Target: putative pterin-4-alpha-carbinolamine dehydratase, from bacteria.

Target sequence: MDLLKKKCVPCEGGMPPLNRADAQDYLDEVPSWTLDKDAKRISKEFKFKDFIGAINFVERVADLAEMEGHHPDIHVYYNKVVLELSTHAIGGLSENDFILAAKIDASK

Starting nanobody, numbered sequentially along the chain: QVQLVESGGGMVQPGGSLRLSCAASGFTVSSYFMSWVRRAPGKGPEWVSVISPLDGSTSYADSVEGRFTISRDNAKNTLYLQMNSLKPEDTALYYCARLSSFDSPEGNYWGQGTQVTVSS

Computed backbone of the complex, before any changes:
Amino acid sequence: MDLLKKKCVPCEGGMPPLNRADAQDYLDEVPSWTLDKDAKRISKEFKFKDFIGAINFVERVADLAEMEGHHPDIHVYYNKVVLELSTHAIGGLSENDFILAAKIDASK
Amino acid sequence: QVQLVESGGGMVQPGGSLRLSCAASGFTVSSYFMSWVRRAPGKGPEWVSVISPLDGSTSYADSVEGRFTISRDNAKNTLYLQMNSLKPEDTALYYCARLSSFDSPEGNYWGQGTQVTVSS
Repeated sequence: MDLLKKKCVPCEGGMPPLNRADAQDYLDEVPSWTLDKDAKRISKEFKFKDFIGAINFVERVADLAEMEGHHPDIHVYYNKVVLELSTHAIGGLSENDFILAAKIDASK
Repeated sequence: QVQLVESGGGMVQPGGSLRLSCAASGFTVSSYFMSWVRRAPGKGPEWVSVISPLDGSTSYADSVEGRFTISRDNAKNTLYLQMNSLKPEDTALYYCARLSSFDSPEGNYWGQGTQVTVSS
């Protein structure tokens, strides 16, 4: 599947989150991201030359997230940014999380 | 205050067409993700279609792709759903929704819905 060609779509309440096997299949498309122990989140650290570089990246991520309607948790530590993705409405991972991860990677 | 009022539902035979309307007040339709969501008898809500505020792009559930078209008329501040080639499984209460996020119900607004019944 080509995640970059997909768009995030609304998640229905009551829809189950991806199980570990399905989440792993998606993760193979974004192998630099890390799946947490419970298969409920993915995360990635991005490092930059300086603080302004990190902030510029955060702004690009924000623009992309607004375009997709799906938003990461963003943690900034000077020249490092940690992004975490999950789908709150279903208490775990959805295809949206992996679509956004792929698009974030492509926008670096 | 935010209000969404759906209309245009009714009874139609299989293969028929209907156009749903959603009159919005208290906000500008083109500034938000706007969506159609349906609830069939005895089932939970199912998203049907969404239109983006940023580029106007549209997305559809697999079950309606090619048959339904979401659109908006910014001058009338109104969202539409053109439903063609209707099937009995399209029978549902159809809601117009303003979405803040695809992941969270917080900040989302719904109308009261309009009934669509497809039967021979």

All structures and binding outcomes here are computed by a model rather than measured.

## Variant 1: V50W

Q: Following V50W, how does the binder compare with the starting design, the first baseline?

A: It is predicted to bind worse. Val50, in the binder's CDR2, rests against the target's Pro10. With tryptophan there, the model finds no reliable binding pose, suggesting that the large ring does not fit where a compact side chain does. Val50 stays.

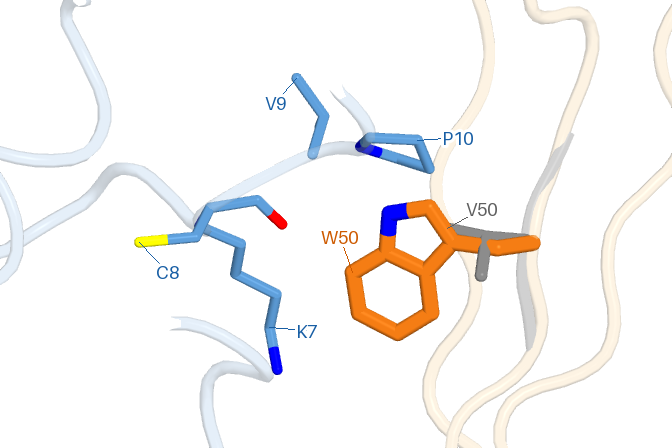
V50W near target residues Lys7 to Pro10, overlaid on the baseline pose, with the old side chain gray, the new one orange and the target's residues blue. Only one of the repeated predictions is pictured each time, with dashes for its possible hydrogen bonds; a bond that most other predictions lack is treated as absent in the text.

## Variant 2: S101K

Q: Does the S101K variant lose or gain affinity relative to the baseline?

A: It loses predicted affinity. Ser101, in CDR3, only grazes the target's Gly69 and His71, and the lysine variant cannot be placed with confidence. A long, charged side chain may be hard to accommodate here, so serine remains.

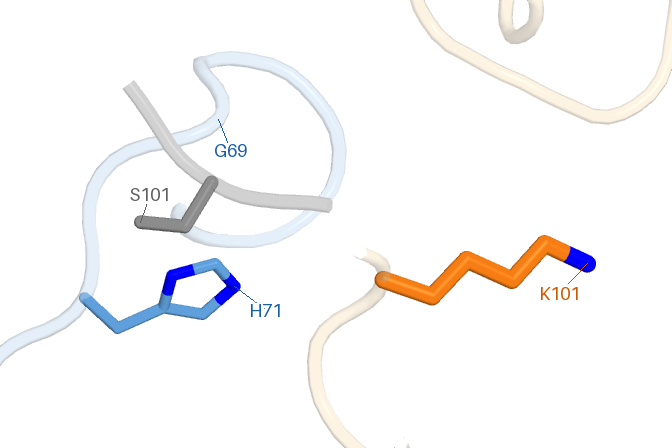
S101K overlaid on the baseline pose, beside the target's Gly69 and His71.

## Variant 3: S104H

Q: Does S104H give the target a stronger partner than the baseline?

A: Yes, a stronger partner is predicted. Ser104 in CDR3 hardly reaches the target's His88 and Ala89, whereas histidine packs against His88. Its ring probably supplies surface that serine lacks. The binder's Asp103 also now bonds to the backbone of target Ala89 through its side chain instead of its own backbone. S104H joins the baseline.

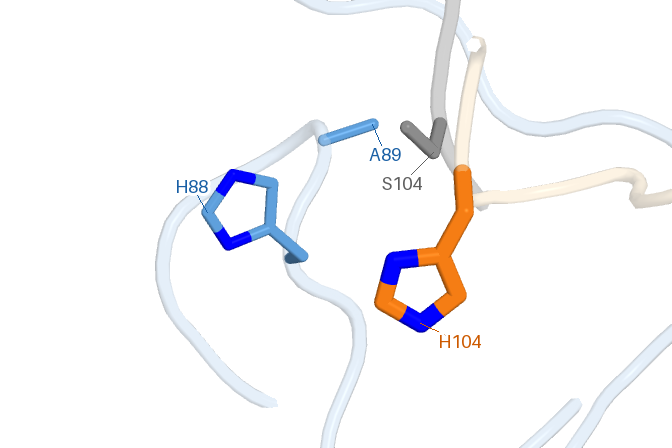
S104H with the target's His88 and Ala89.

## Variant 4: S57R

Q: Does S57R impair binding to the target?

A: No, it improves predicted binding. Ser57 in CDR2 hydrogen-bonds to the target's Lys7. Arginine instead lies against that lysine, bringing two positive charges close, and the binder's Leu54 loses its packing with target Met67. The new packing may offset these costs, but the contacts do not clearly explain the gain. S57R is carried forward alongside S104H.

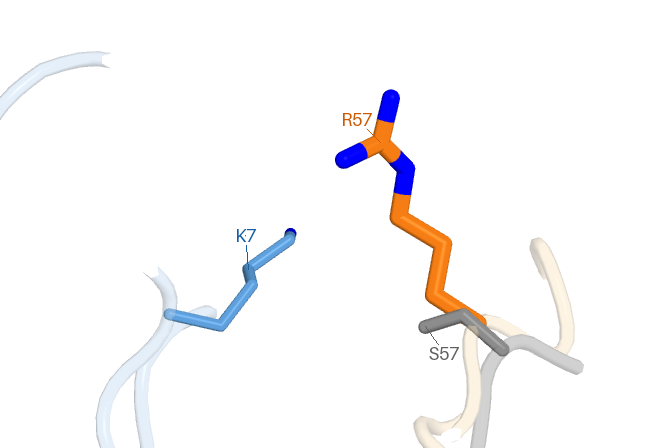
S57R beside the target's Lys7.

## Variant 5: S52N

Q: Does S52N reduce how well the binder holds onto the target?

A: Yes, the modelled hold is greatly reduced. Ser52 in CDR2 has no consistent target contact, while asparagine hydrogen-bonds to the backbone of target Met67. The binder's Leu54, Asp103 and His104 also gain contacts. However, its Phe33 leaves the target's Met67 and Glu68, and its Trp47 loses a bond to the backbone of target Pro10. These losses may outweigh the gains, and the baseline is unchanged.

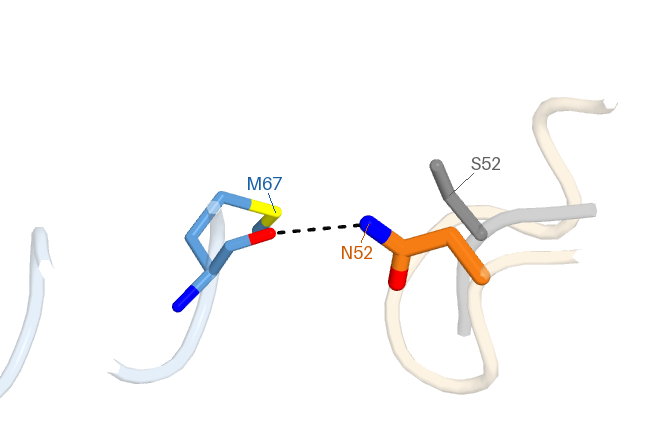
S52N with the target's Met67.

## Variant 6: L99I

Q: Following L99I, how does binding compare with the baseline?

A: It is predicted to be far worse. Leu99 in CDR3 sits against the target's Pro10, and isoleucine leaves the binder without a dependable pose. The two residues are equally large and both hydrophobic, so shape is the likely cause: isoleucine branches closer to the backbone. Leu99 is retained.

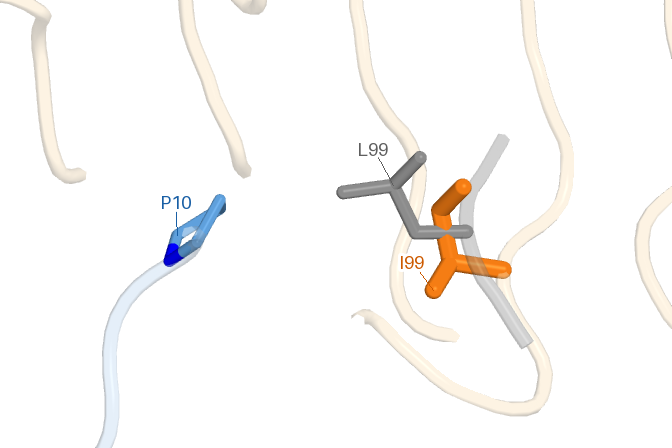
L99I beside the target's Pro10.

## Variant 7: D103N

Q: Does the D103N variant gain or lose affinity against the baseline?

A: Neither gain nor loss is predicted. Asp103 in CDR3 packs against the target's His70, Thr87 and His88, and hydrogen-bonds to His88 and Ala89. Asparagine, whose amide can donate hydrogen bonds as well as accept them, adds bonds to target His70 and the backbones of His71 and Ser86.

The binder's Ser101 and His104 also gain bonds to target His71, but its Phe33 and Trp47 lose contacts with target Met67 and Pro10, respectively. The changes appear to balance, and the baseline stands.

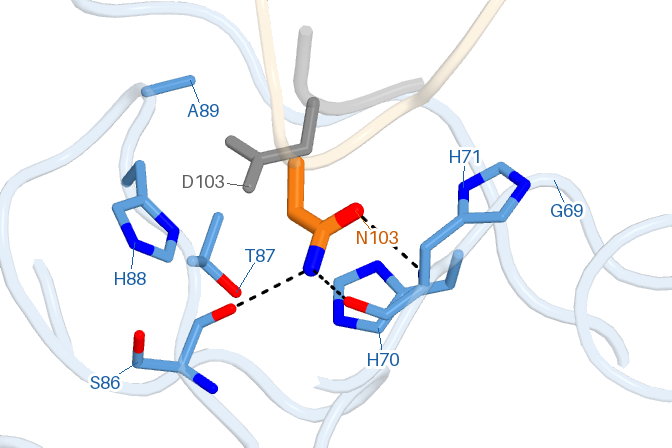
D103N among target residues Gly69 to His71 and Ser86 to Ala89.

## Variant 8: S101Q

Q: Does S101Q make the binder a stronger partner than the baseline?

A: No, it is expected to be a much weaker one. Serine's light touch on the target's Gly69 and His71 gives way to an uncertain pose. Glutamine is neutral, so charge alone is unlikely to explain the earlier lysine result; limited room would fit both. The mutation is dropped.

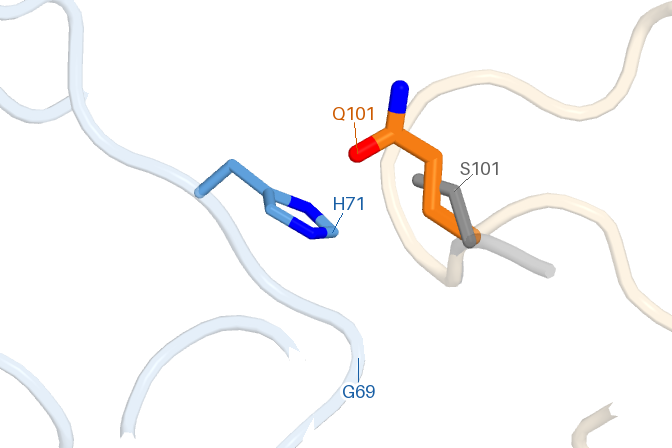
S101Q with the target's Gly69 and His71.

## Variant 9: S101N

Q: Does S101N impair binding?

A: Yes, predicted binding is severely impaired. Asparagine packs against target His71, which serine only brushes, and the binder's Asp103 and Pro105 gain contacts with target Ala89. Yet Asp103 loses a hydrogen bond to target His88, and the binder's Phe33 comes off the target's Met67 and Glu68. Even a modest enlargement seems to shift the surrounding interface, so Ser101 stays.

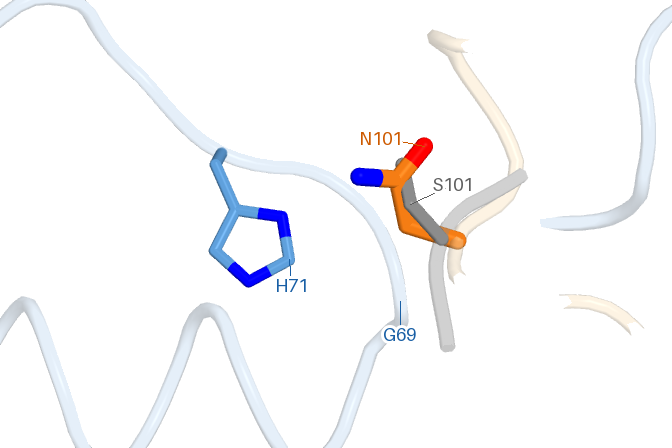
S101N beside the target's Gly69 and His71.

## Variant 10: F102I

Q: Does F102I loosen the binder's hold on the target?

A: Yes, the computed hold is far weaker. Phe102 in CDR3 lies against the target's Cys8, Val9, Pro10 and Gly69, and shares a backbone hydrogen bond with Gly69. Isoleucine yields no convincing pose. It is hydrophobic too, but probably cannot bridge these two target loops as the flat ring does. Phe102 is kept.

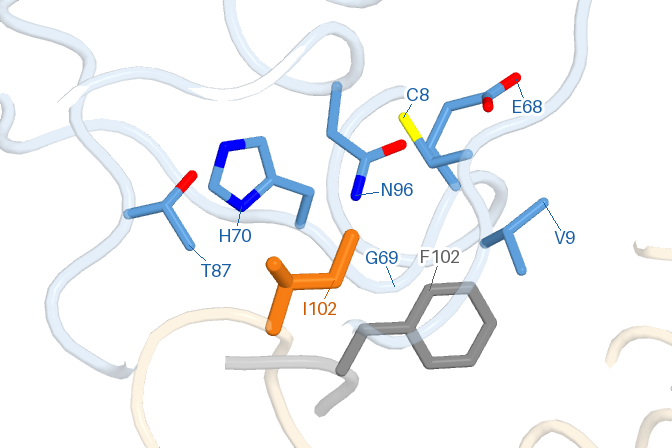
F102I with target residues including Cys8, Val9, Gly69 and His70.

## Variant 11: S52N+D103N

Q: Following S52N+D103N, how does the binder compare with the baseline?

A: It is predicted to bind better. Asn52 bonds to the backbone of target Met67, a contact serine lacks. Asn103 gives up aspartate's bond to target Ala89 but adds bonds to His70 and the backbones of His71 and Ser86. The binder's Ser101 and His104 bond to target His71, and its Leu54 regains target Met67, although its Phe33 loses Met67 and Glu68.

Against this same baseline, S52N alone fares far worse and D103N alone is neutral, so the gain belongs to the pair. One possible reason is that the bond from the binder's Trp47 to target Pro10, lost with either single mutation, is not among the losses here. Both mutations join the baseline.

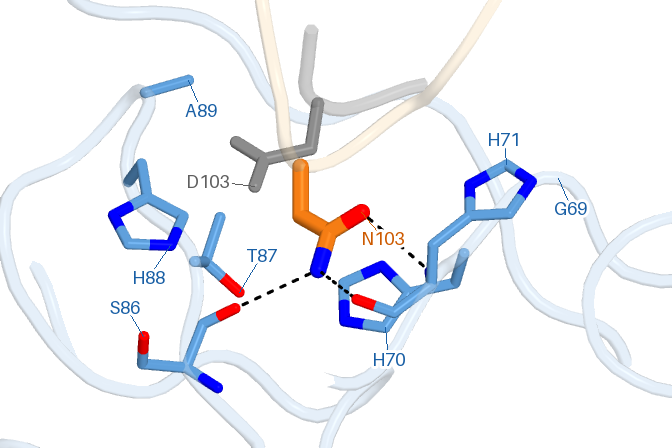
The D103N mutation of the pair, with target residues Gly69 to His71 and Ser86 to Ala89.

## Variant 12: R57N

Q: Does the R57N variant lose or gain affinity relative to the new baseline?

A: Neither, according to the prediction. Arg57 in CDR2 packs against the target's Lys7, which asparagine scarcely reaches. That packing therefore seems dispensable, perhaps because removing a positive charge near the lysine compensates for it. Arg57 remains.

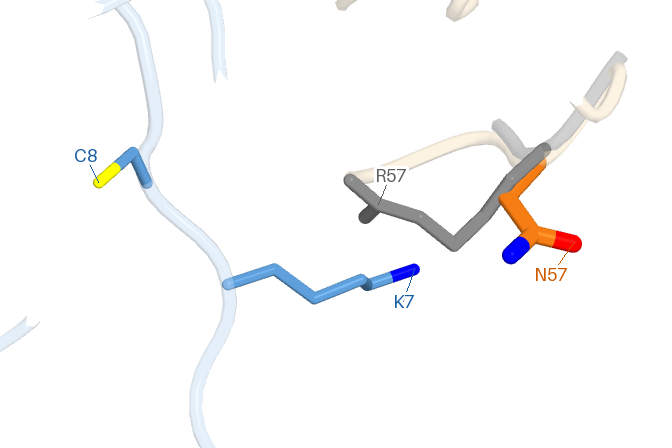
R57N with the target's Lys7 and Cys8.

## Variant 13: F102H

Q: Does F102H offer the target a stronger partner than the baseline?

A: No, a far weaker one is predicted. With histidine replacing the phenyl ring that meets the target's Cys8, Val9, Pro10 and Gly69, the model cannot settle on a pose. Histidine is aromatic but smaller and more polar, which suggests that a ring alone is not enough. The baseline keeps phenylalanine.

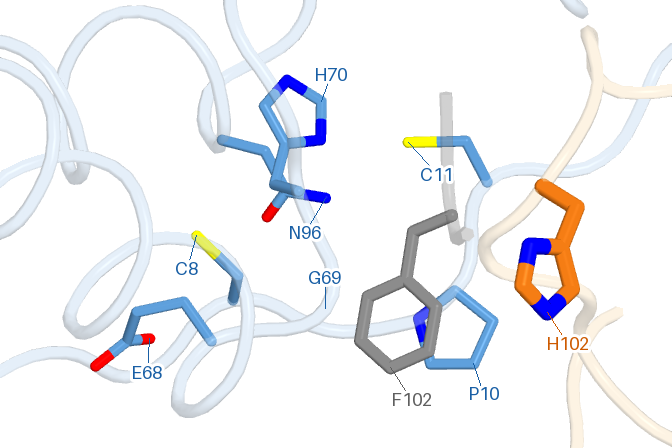
F102H overlaid on the baseline pose, with target residues including Cys8, Pro10, Gly69 and His70.

## Variant 14: D55V+F102I

Q: Does D55V+F102I impair binding to the target?

A: Yes, modelled binding is heavily impaired. In the baseline, Asp55 in CDR2 only skims target Met67, while the binder's Phe102 bridges two target loops. The double variant has no trustworthy pose. F102I alone is very damaging on an earlier baseline and could account for this, but the effect of D55V is not isolated. Neither is kept.

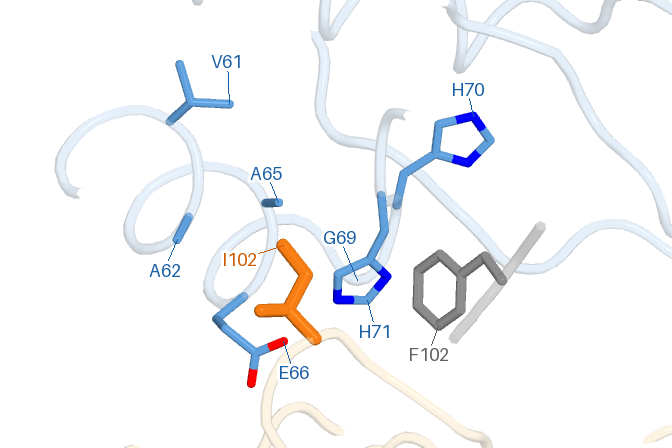
The F102I mutation of the pair, overlaid on the baseline pose, with target residues including Ala65, Glu66, Gly69 and His70.

## Variant 15: L54T

Q: Does L54T reduce the binder's hold on the target?

A: Yes, the predicted hold is reduced. Leu54 in CDR2 leans on Glu66 and Met67 in a target helix. Threonine, shorter and more polar, makes no lasting contact. The binder's Phe33 and Trp110 pick up packing with target Glu68 and Glu12, respectively, but apparently too little to compensate. Leu54 stays.

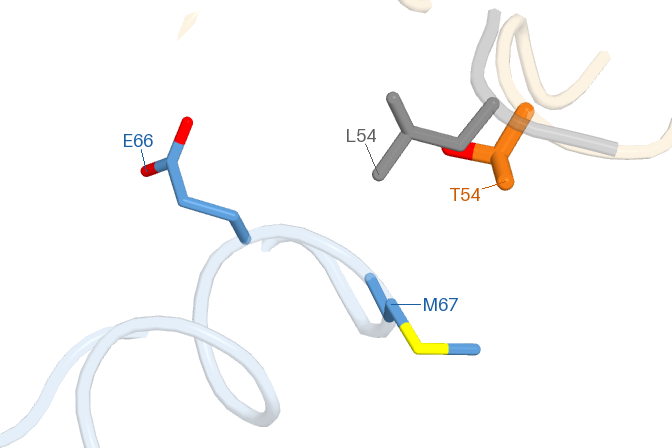
L54T beside the target's Glu66 and Met67.

## Variant 16: N103F

Q: With N103F, how does binding compare with the baseline?

A: It is computed to be far worse. Asn103 in CDR3 hydrogen-bonds to the target's His70 and the backbones of His71, Ser86 and His88. The phenylalanine variant cannot be positioned reliably, probably because its side chain brings bulk into a polar site and replaces none of the amide's bonds. Asn103 is retained.

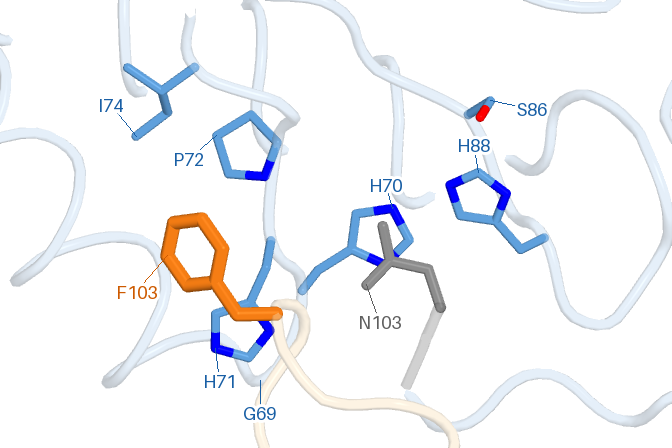
N103F overlaid on the baseline pose, with target residues including His70, His71, Ser86 and His88.

## Variant 17: F102V

Q: Does the F102V variant gain or lose affinity relative to the baseline?

A: It loses a great deal of predicted affinity. No credible pose emerges once valine replaces the ring lying against the target's Cys8, Val9, Pro10 and Gly69. Like isoleucine and histidine, valine probably offers too little broad, nonpolar surface. Phe102 stays.

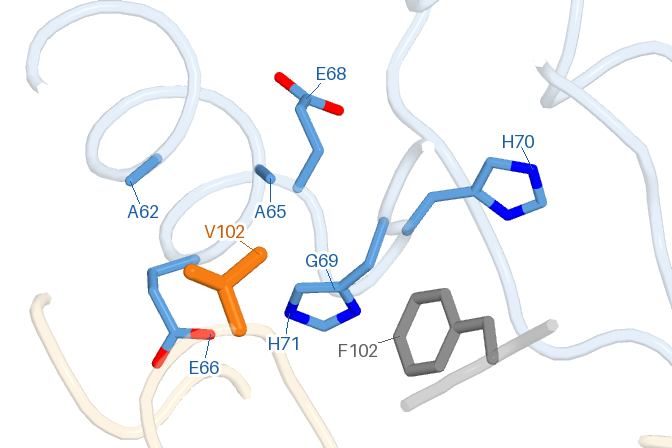
F102V overlaid on the baseline pose, with target residues including Glu68, Gly69, His70 and His71.

## The best design and what the target wants

The best design is variant 11, which carries S52N+S57R+D103N+S104H. It is predicted to bind far better than the start, with moderate confidence in the modelled interface.

Final sequence: QVQLVESGGGMVQPGGSLRLSCAASGFTVSSYFMSWVRRAPGKGPEWVSVINPLDGRTSYADSVEGRFTISRDNAKNTLYLQMNSLKPEDTALYYCARLSSFNHPEGNYWGQGTQVTVSS

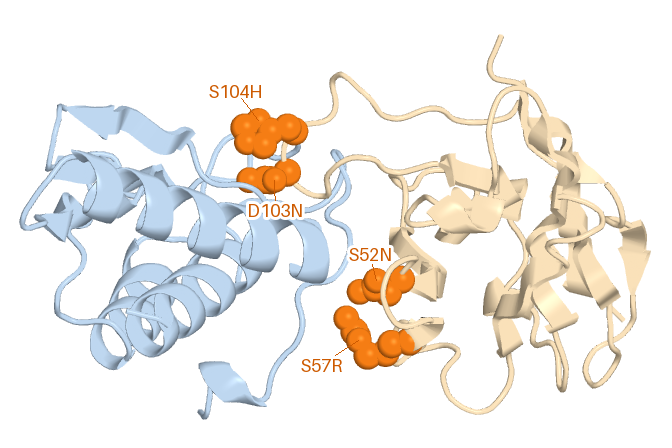
The whole final complex, with the target pale blue, the binder pale orange and the side chains that differ from the start as orange spheres.

The predictions favor a closely fitted hydrophobic patch around the target's Pro10, formed by the binder's Trp47, Val50, Leu99 and Phe102. Position 50 prefers compact valine to tryptophan, position 99 prefers leucine to isoleucine, and position 102 prefers phenylalanine to every replacement tried. The binder's Phe33, Pro45 and Trp47 all touch the target, but no variant tests them.

Against the target loops bearing His70, His71 and Ser86 to His88, the predictions favor polar CDR3 residues: a small serine at 101, a hydrogen-bonding asparagine at 103 and a histidine ring at 104. In CDR2, they favor leucine at 54 against the target helix, and asparagine at 52 when it is paired with Asn103. Position 57 is more tolerant, with arginine ahead of serine and asparagine about level with arginine.

The modelled results argue against enlarging binder residue 101, putting a bulky ring at 50 or 103, changing the branching at 99, or using a smaller or more polar side chain at 54 or 102. They also favor judging mutations in combination, since an added hydrogen bond can accompany a large loss alone and a gain beside a second mutation.